Client: The target is a helix-turn-helix transcriptional regulator from Enterobacteriaceae: MDSYKIAYLLSRIHEIEPLVYSLSVSTDITFTEKIKKIIESDLSRNWKLMDLRDILHMSEVSIRKKLEKENNNFNALVLDIRMHHAAKMITSTEKHINSIAYDVGYTSTSYFIRNFKSYFGITPKQFSLKVKRNN

The starting nanobody, numbered sequentially, is: ELQLVESGGGLVQAGGSLTVSCAASGFTLSTGRSGWSRQAPGKERELVAAIFWDGFSFYADTVKGRFTISRDNAKNTLYLQMNSLKPEDTAMYYCAKYGARGNIAVNYWGQGTQVTVSG

In silico complex, binder last:
């Protein structure tokens, strides 16, 4: 696929997102799973609830209520996704901790370390030394 | 009405095997991170294993290669298969569902199931 076809496809991305939402409703994937896919499409982005409102064509209240039915909320979901990908990167790559923090949406490595420790109970350094992934 | 109920603990000889399970009700295990922790008498609770919604799992170094975490989404049940058990694995084993309220971690625990390894 040449570059101008790629550029054309990228320019249409906002039209694709409502279709993805519609197909997801018809295929019985959870609302939380749908939101995870959207956030994971641009992990370093500063995701806000209004971004989802615009992508999904739903009110923020409706989004909150659907997440609540699944025992979740937007900020918790973003934290889950960021920490999940950080743990994967720590166990599967040689990336420096500050690079990992940036890749998962943090502009402050110290804030990333604090949130990581709160989430996992240990620092990213302790995690890389004491925790092994299932191979 | 949120509940985590562990079962399957007991007394087992060193070198033996045991599976503990955790049935969840009031929420689903498939949408987040869940896992197992343990606490031996006089020691702090420590992570044993965890599993994410996509099946990515990780283990404490002390149990890797011997223990396997798994989840049955249809039964909403979490398992820990423990092989090659050692006396130092003796502990109360707790099932956990890990969550968050905003940026603050909020964890839910079961009552625990005792595993005792003799020999």

Consultant: All structures and binding outcomes here are computational estimates, and none has been measured.

Client: The first variant changes the binder's phenylalanine 27 to aspartate in CDR1 and serine 57 to arginine in CDR2. What happens?

Consultant: Phe27 grazes target Asn71, and Ser57 shares a backbone hydrogen bond with target Asn134. Predicted affinity is far lower. No reliable complex emerges, so neither mutation can be singled out.

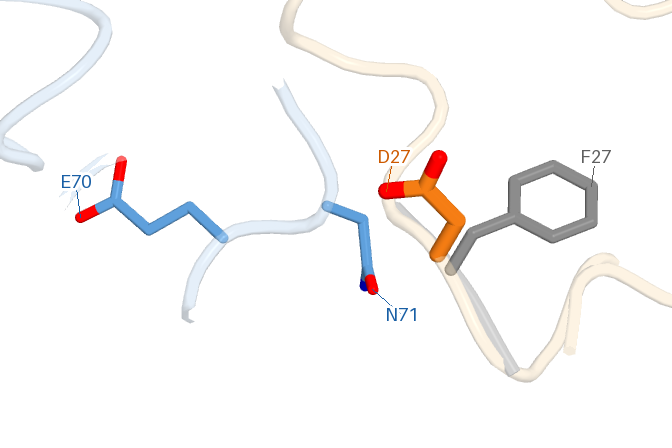
Phenylalanine 27 to aspartate near target Glu70 and Asn71, with the old side chain gray, the new orange and target residues blue. Throughout, dashed lines are the polar contacts of just the one model drawn; the discussion ignores those that don't recur across predictions.

Client: What about threonine 31 to tryptophan with aspartate 54 to leucine?

Consultant: In CDR1, Thr31's backbone hydrogen-bonds to target Lys36. In CDR2, Asp54 hydrogen-bonds to target His84 and forms a salt bridge with Lys88. Computed binding drops sharply, leaving the placement uncertain. Lost charge pairing or tryptophan's bulk could be responsible.

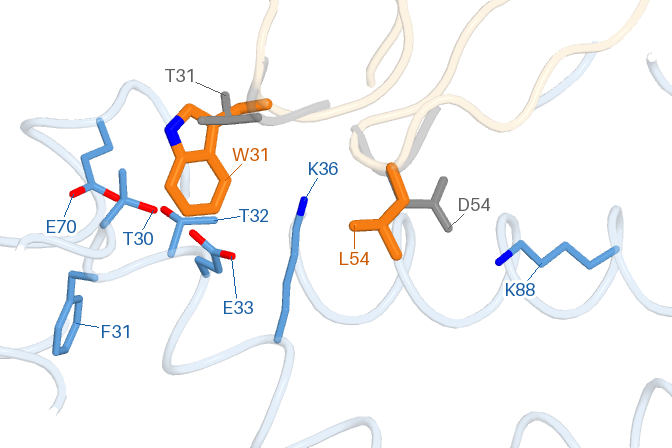
Threonine 31 to tryptophan and aspartate 54 to leucine, overlaid on the earlier pose, near target Lys36 and Lys88.

Client: And phenylalanine 52 to glutamine with tyrosine 59 to valine, both in CDR2?

Consultant: Phe52 rests against target His84 and Phe120. Tyr59 pairs backbones with target Lys132 and leans on Asn134. This variant is predicted to bind much worse. Its contacts are unresolved, but polar glutamine may be a poor substitute among aromatic rings.

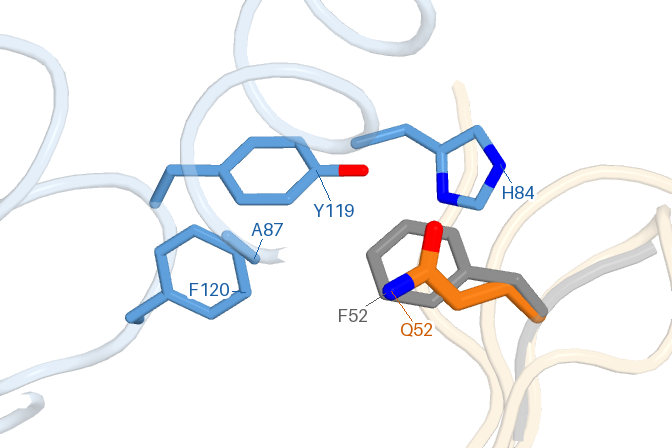
Phenylalanine 52 to glutamine, overlaid on the earlier pose, near target His84 and Phe120.

Client: How does arginine 33 to isoleucine fare with phenylalanine 58 to methionine?

Consultant: CDR1's Arg33 lies against target Tyr119 and Phe120, hydrogen-bonding to the former's backbone. CDR2's Phe58 meets a hydrophobic target patch of Phe120, Phe127 and Val131. The pair is expected to reduce affinity greatly, with no dependable structure to show why.

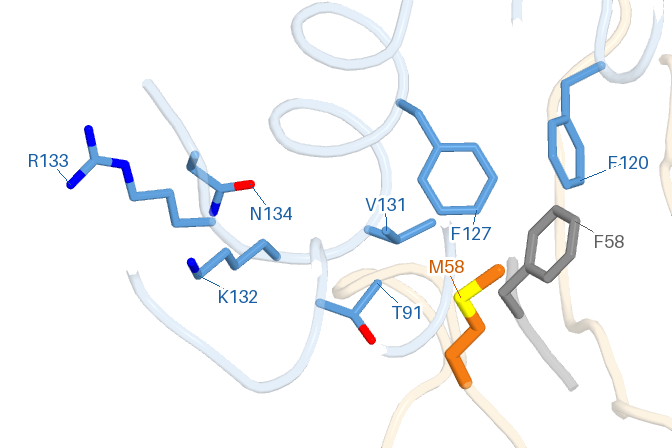
Phenylalanine 58 to methionine near target Phe120, Phe127 and Val131.

Client: Suppose the only mutation is serine 57 to threonine, where the backbone meets target Asn134?

Consultant: That is predicted to weaken binding severely, and the nanobody has no convincing placement. Threonine's extra methyl may fit poorly in this particular sequence context.

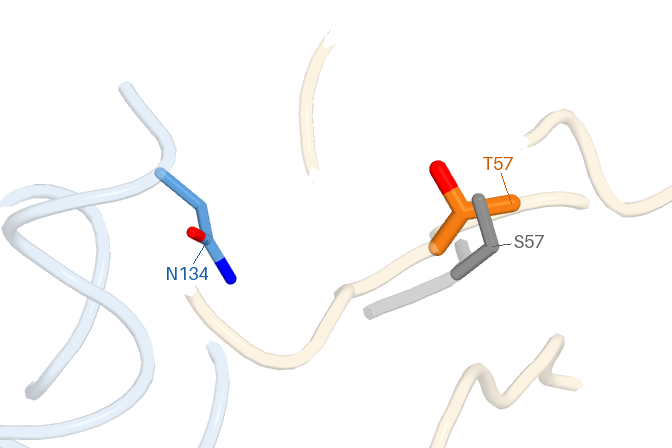
Serine 57 to threonine beside target Asn134.

Client: What of phenylalanine 52 to leucine with serine 57 to asparagine?

Consultant: Phe52 contacts target His84 and Phe120, and Ser57 bonds to target Asn134. Computed binding goes far down, without a trustworthy pose. Leucine may not replace the ring's flat surface, though asparagine could also contribute.

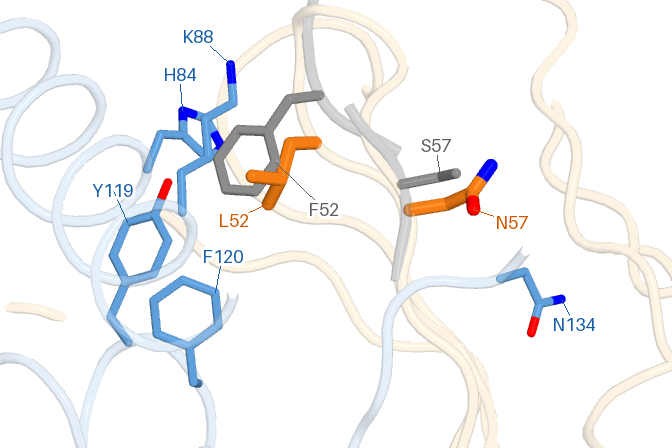
Phenylalanine 52 to leucine and serine 57 to asparagine near target His84, Phe120 and Asn134.

Client: And aspartate 54 to glycine, opposite target His84 and Lys88?

Consultant: Predicted affinity is much lower, so the start remains the working design. The geometry is uncertain, but glycine cannot form the salt bridge. Together with the leucine 54 variant, this suggests the carboxylate matters.

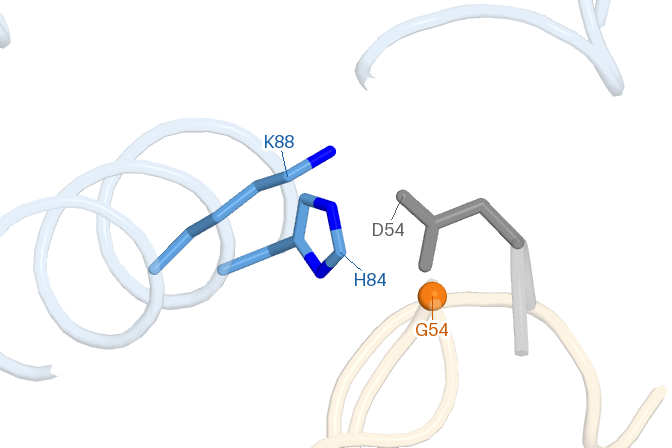
Aspartate 54 to glycine near target His84 and Lys88.

Client: What does tyrosine 59 to arginine do?

Consultant: Tyr59 contacts target Lys132 and Asn134. Replacing it is expected to enhance affinity, and this becomes the working design. Arg59 only brushes target Lys130 and Val131, and binder Gly26 loses its backbone hydrogen bond to target Asn71, so the contacts do not explain the gain.

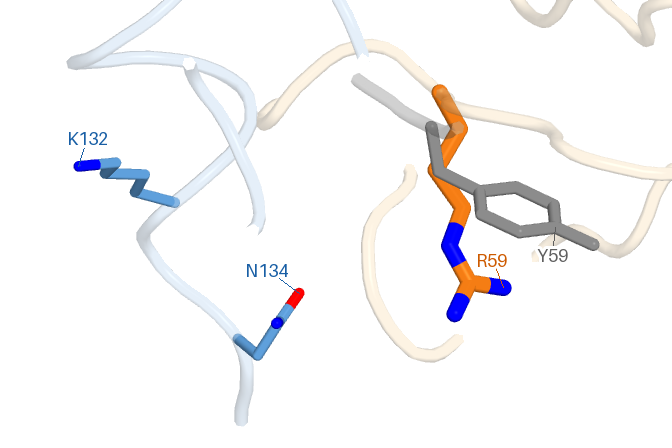
Tyrosine 59 to arginine near target Lys132 and Asn134.

Client: From there, how about arginine 33 to leucine with alanine 100 to serine?

Consultant: Arg33 now touches and hydrogen-bonds to target Tyr119, while CDR3's Ala100 sits against target Ala76. The variant is predicted to bind far worse, with no clear binding mode. Leucine's side chain cannot hydrogen-bond, and serine puts a hydroxyl at a nonpolar contact; either might hurt.

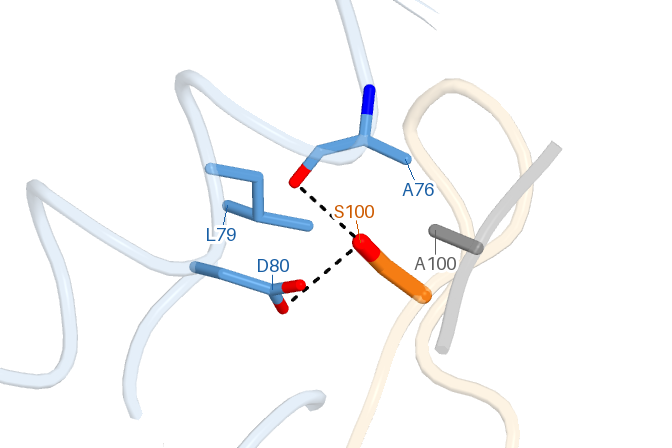
Alanine 100 to serine near target Ala76, Leu79 and Asp80.

Client: And phenylalanine 58 to isoleucine with arginine 59 to glutamine?

Consultant: Phe58 covers target Phe120, Phe127 and Val131, while Arg59 skims target Lys130 and Val131. Computed binding goes up, and both mutations carry forward. Ile58 keeps the Phe127 and Val131 contacts. Gln59 restores backbone pairing with target Lys132 and hydrogen-bonds to Asn134, while binder Gly55 and Ser57 gain hydrogen bonds to target Asn135. A closer fit along the target's tail is plausible, though neither mutation is isolated.

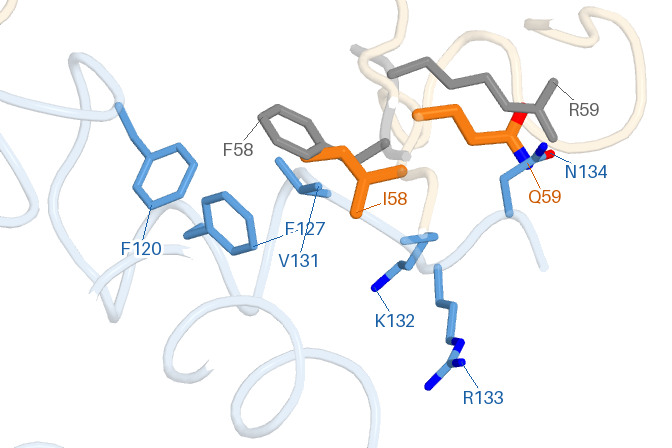
Phenylalanine 58 to isoleucine and arginine 59 to glutamine near target Phe127, Val131 and Asn134.

Client: What about serine 57 to threonine with glutamine 59 to tyrosine?

Consultant: Ser57 hydrogen-bonds to target Asn134 and Asn135, and Gln59 to target Lys132 and Asn134. Predicted affinity is far lower. Tyr59 keeps the backbone pairing, but Thr57 scarcely reaches the tail. Binder Gly55 and Asn103 also lose hydrogen bonds to target Asn135 and Ser118, respectively. The thinner polar network probably contributes.

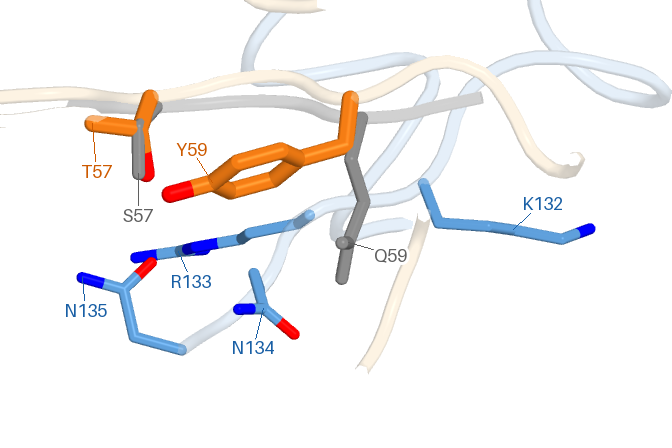
Glutamine 59 to tyrosine and serine 57 to threonine along target Lys132 to Asn135.

Client: And glutamine 59 to tyrosine alone, at those Lys132 and Asn134 contacts?

Consultant: It is predicted to weaken binding, so glutamine stays. Tyrosine preserves the backbone pairing and touches target Asn134, but without hydrogen-bonding to it. Binder Gly55 and Ser57 lose bonds to the tail too, suggesting glutamine's amide supports that network better.

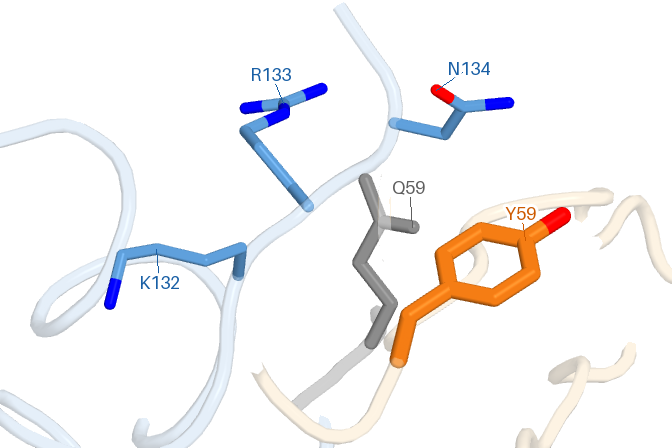
Glutamine 59 to tyrosine near target Lys132, Arg133 and Asn134.

Client: How does phenylalanine 56 to leucine do with glutamine 59 to tyrosine?

Consultant: CDR2's Phe56 nestles among target His84, Ala87, Lys88 and Arg133, while Gln59 bonds to the tail. Computed binding falls steeply, and no credible pose results. Tyrosine alone costs less, so losing the ring at 56 likely adds harm.

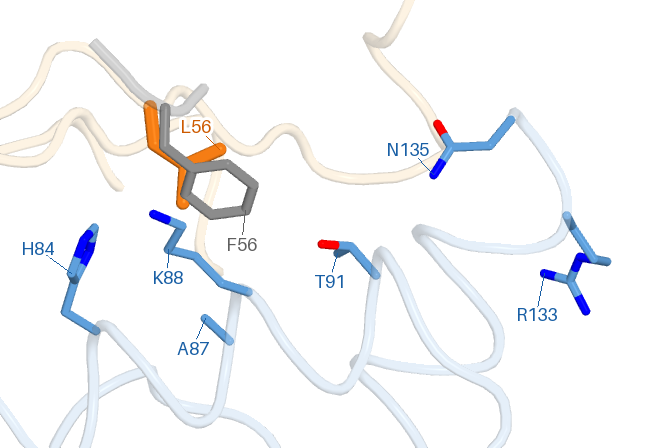
Phenylalanine 56 to leucine near target His84, Ala87, Lys88 and Arg133.

Client: What about arginine 33 to asparagine with serine 57 to threonine?

Consultant: Arg33 contacts target Tyr119 and Phe120, and Ser57 bonds to target Asn134 and Asn135. The pair is predicted to strengthen binding and joins the working design. Asn33 hydrogen-bonds to target Tyr119 and the backbone of Asp80, while Thr57 retains the backbone bonds to the tail.

Binder Tyr98 and Ala100 gain contacts with target Tyr119 and Leu79, respectively, and Gly26 regains its bond to Asn71, although contacts with target Ala87 and Ser118 are lost. The shorter residue at 33 may let CDR3 settle closer. Threonine's earlier results point toward asparagine as the cause, but no variant tests it alone.

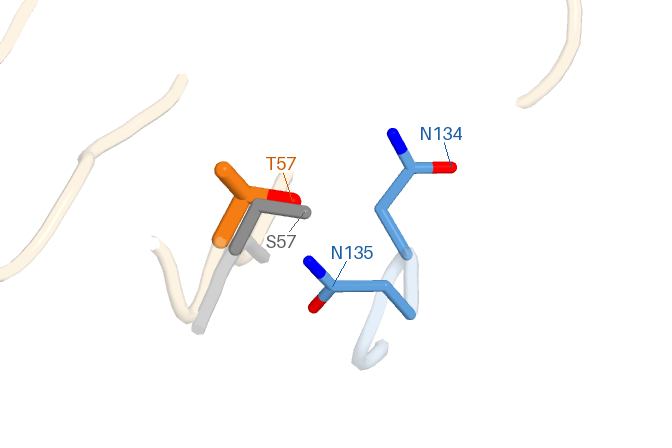
Serine 57 to threonine near target Asn134 and Asn135.

Client: And threonine 57 to isoleucine?

Consultant: Thr57's backbone bonds to target Asn134 and Asn135. The mutation is expected to reduce affinity, so threonine stays. Ile57 still pairs with Asn134, but it and binder Gly55 lose their bonds to Asn135. That apparently outweighs new contacts from binder Ile58 to target Phe120 and binder Asn107 to target Ser118. A larger, nonpolar side chain may suit this polar tail poorly.

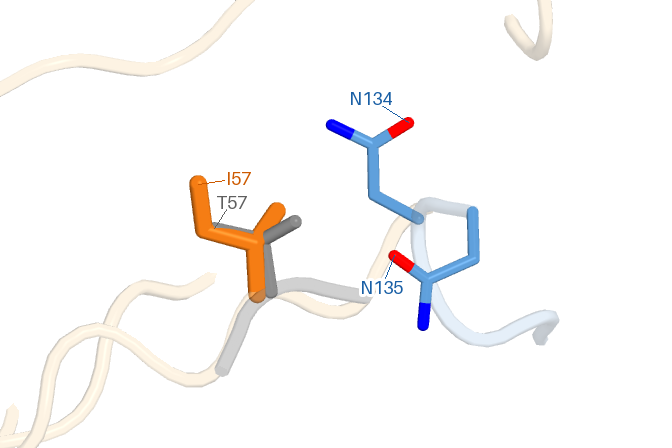
Threonine 57 to isoleucine near target Asn134 and Asn135.

Client: Which design is best overall?

Consultant: The one carrying Asn33, Thr57, Ile58 and Gln59, with a confidently modelled interface and far higher predicted affinity than the start: ELQLVESGGGLVQAGGSLTVSCAASGFTLSTGNSGWSRQAPGKERELVAAIFWDGFTIQADTVKGRFTISRDNAKNTLYLQMNSLKPEDTAMYYCAKYGARGNIAVNYWGQGTQVTVSG

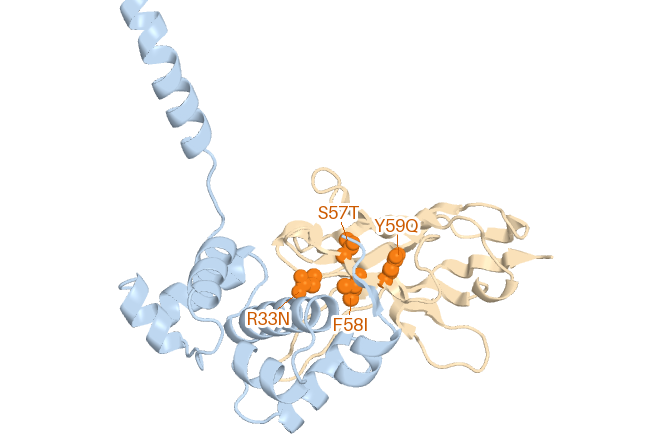
The final complex, target pale blue and binder pale orange, with side chains that differ from the start as orange spheres.

Client: So what does this target want from a binder?

Consultant: The predictions favor an interface centered on CDR2. Aromatic Phe52 and Phe56, with the untested Trp53, cover the target helix around His84 and Lys88, where acidic Asp54 supplies a salt bridge. A hydrophobic residue at 58 meets target Phe127 and Val131. Along the target's tail, they favor backbone pairing, glutamine at 59 and a small hydroxyl side chain at 57, with threonine favored only alongside Asn33, whose short amide links target Asp80 and Tyr119.

They disfavor removing the carboxylate at 54, isoleucine at 57 and tyrosine at 59. Less certainly, since these mutations come in pairs, they argue against losing the rings at 52 and 56 or placing an aliphatic side chain at 33.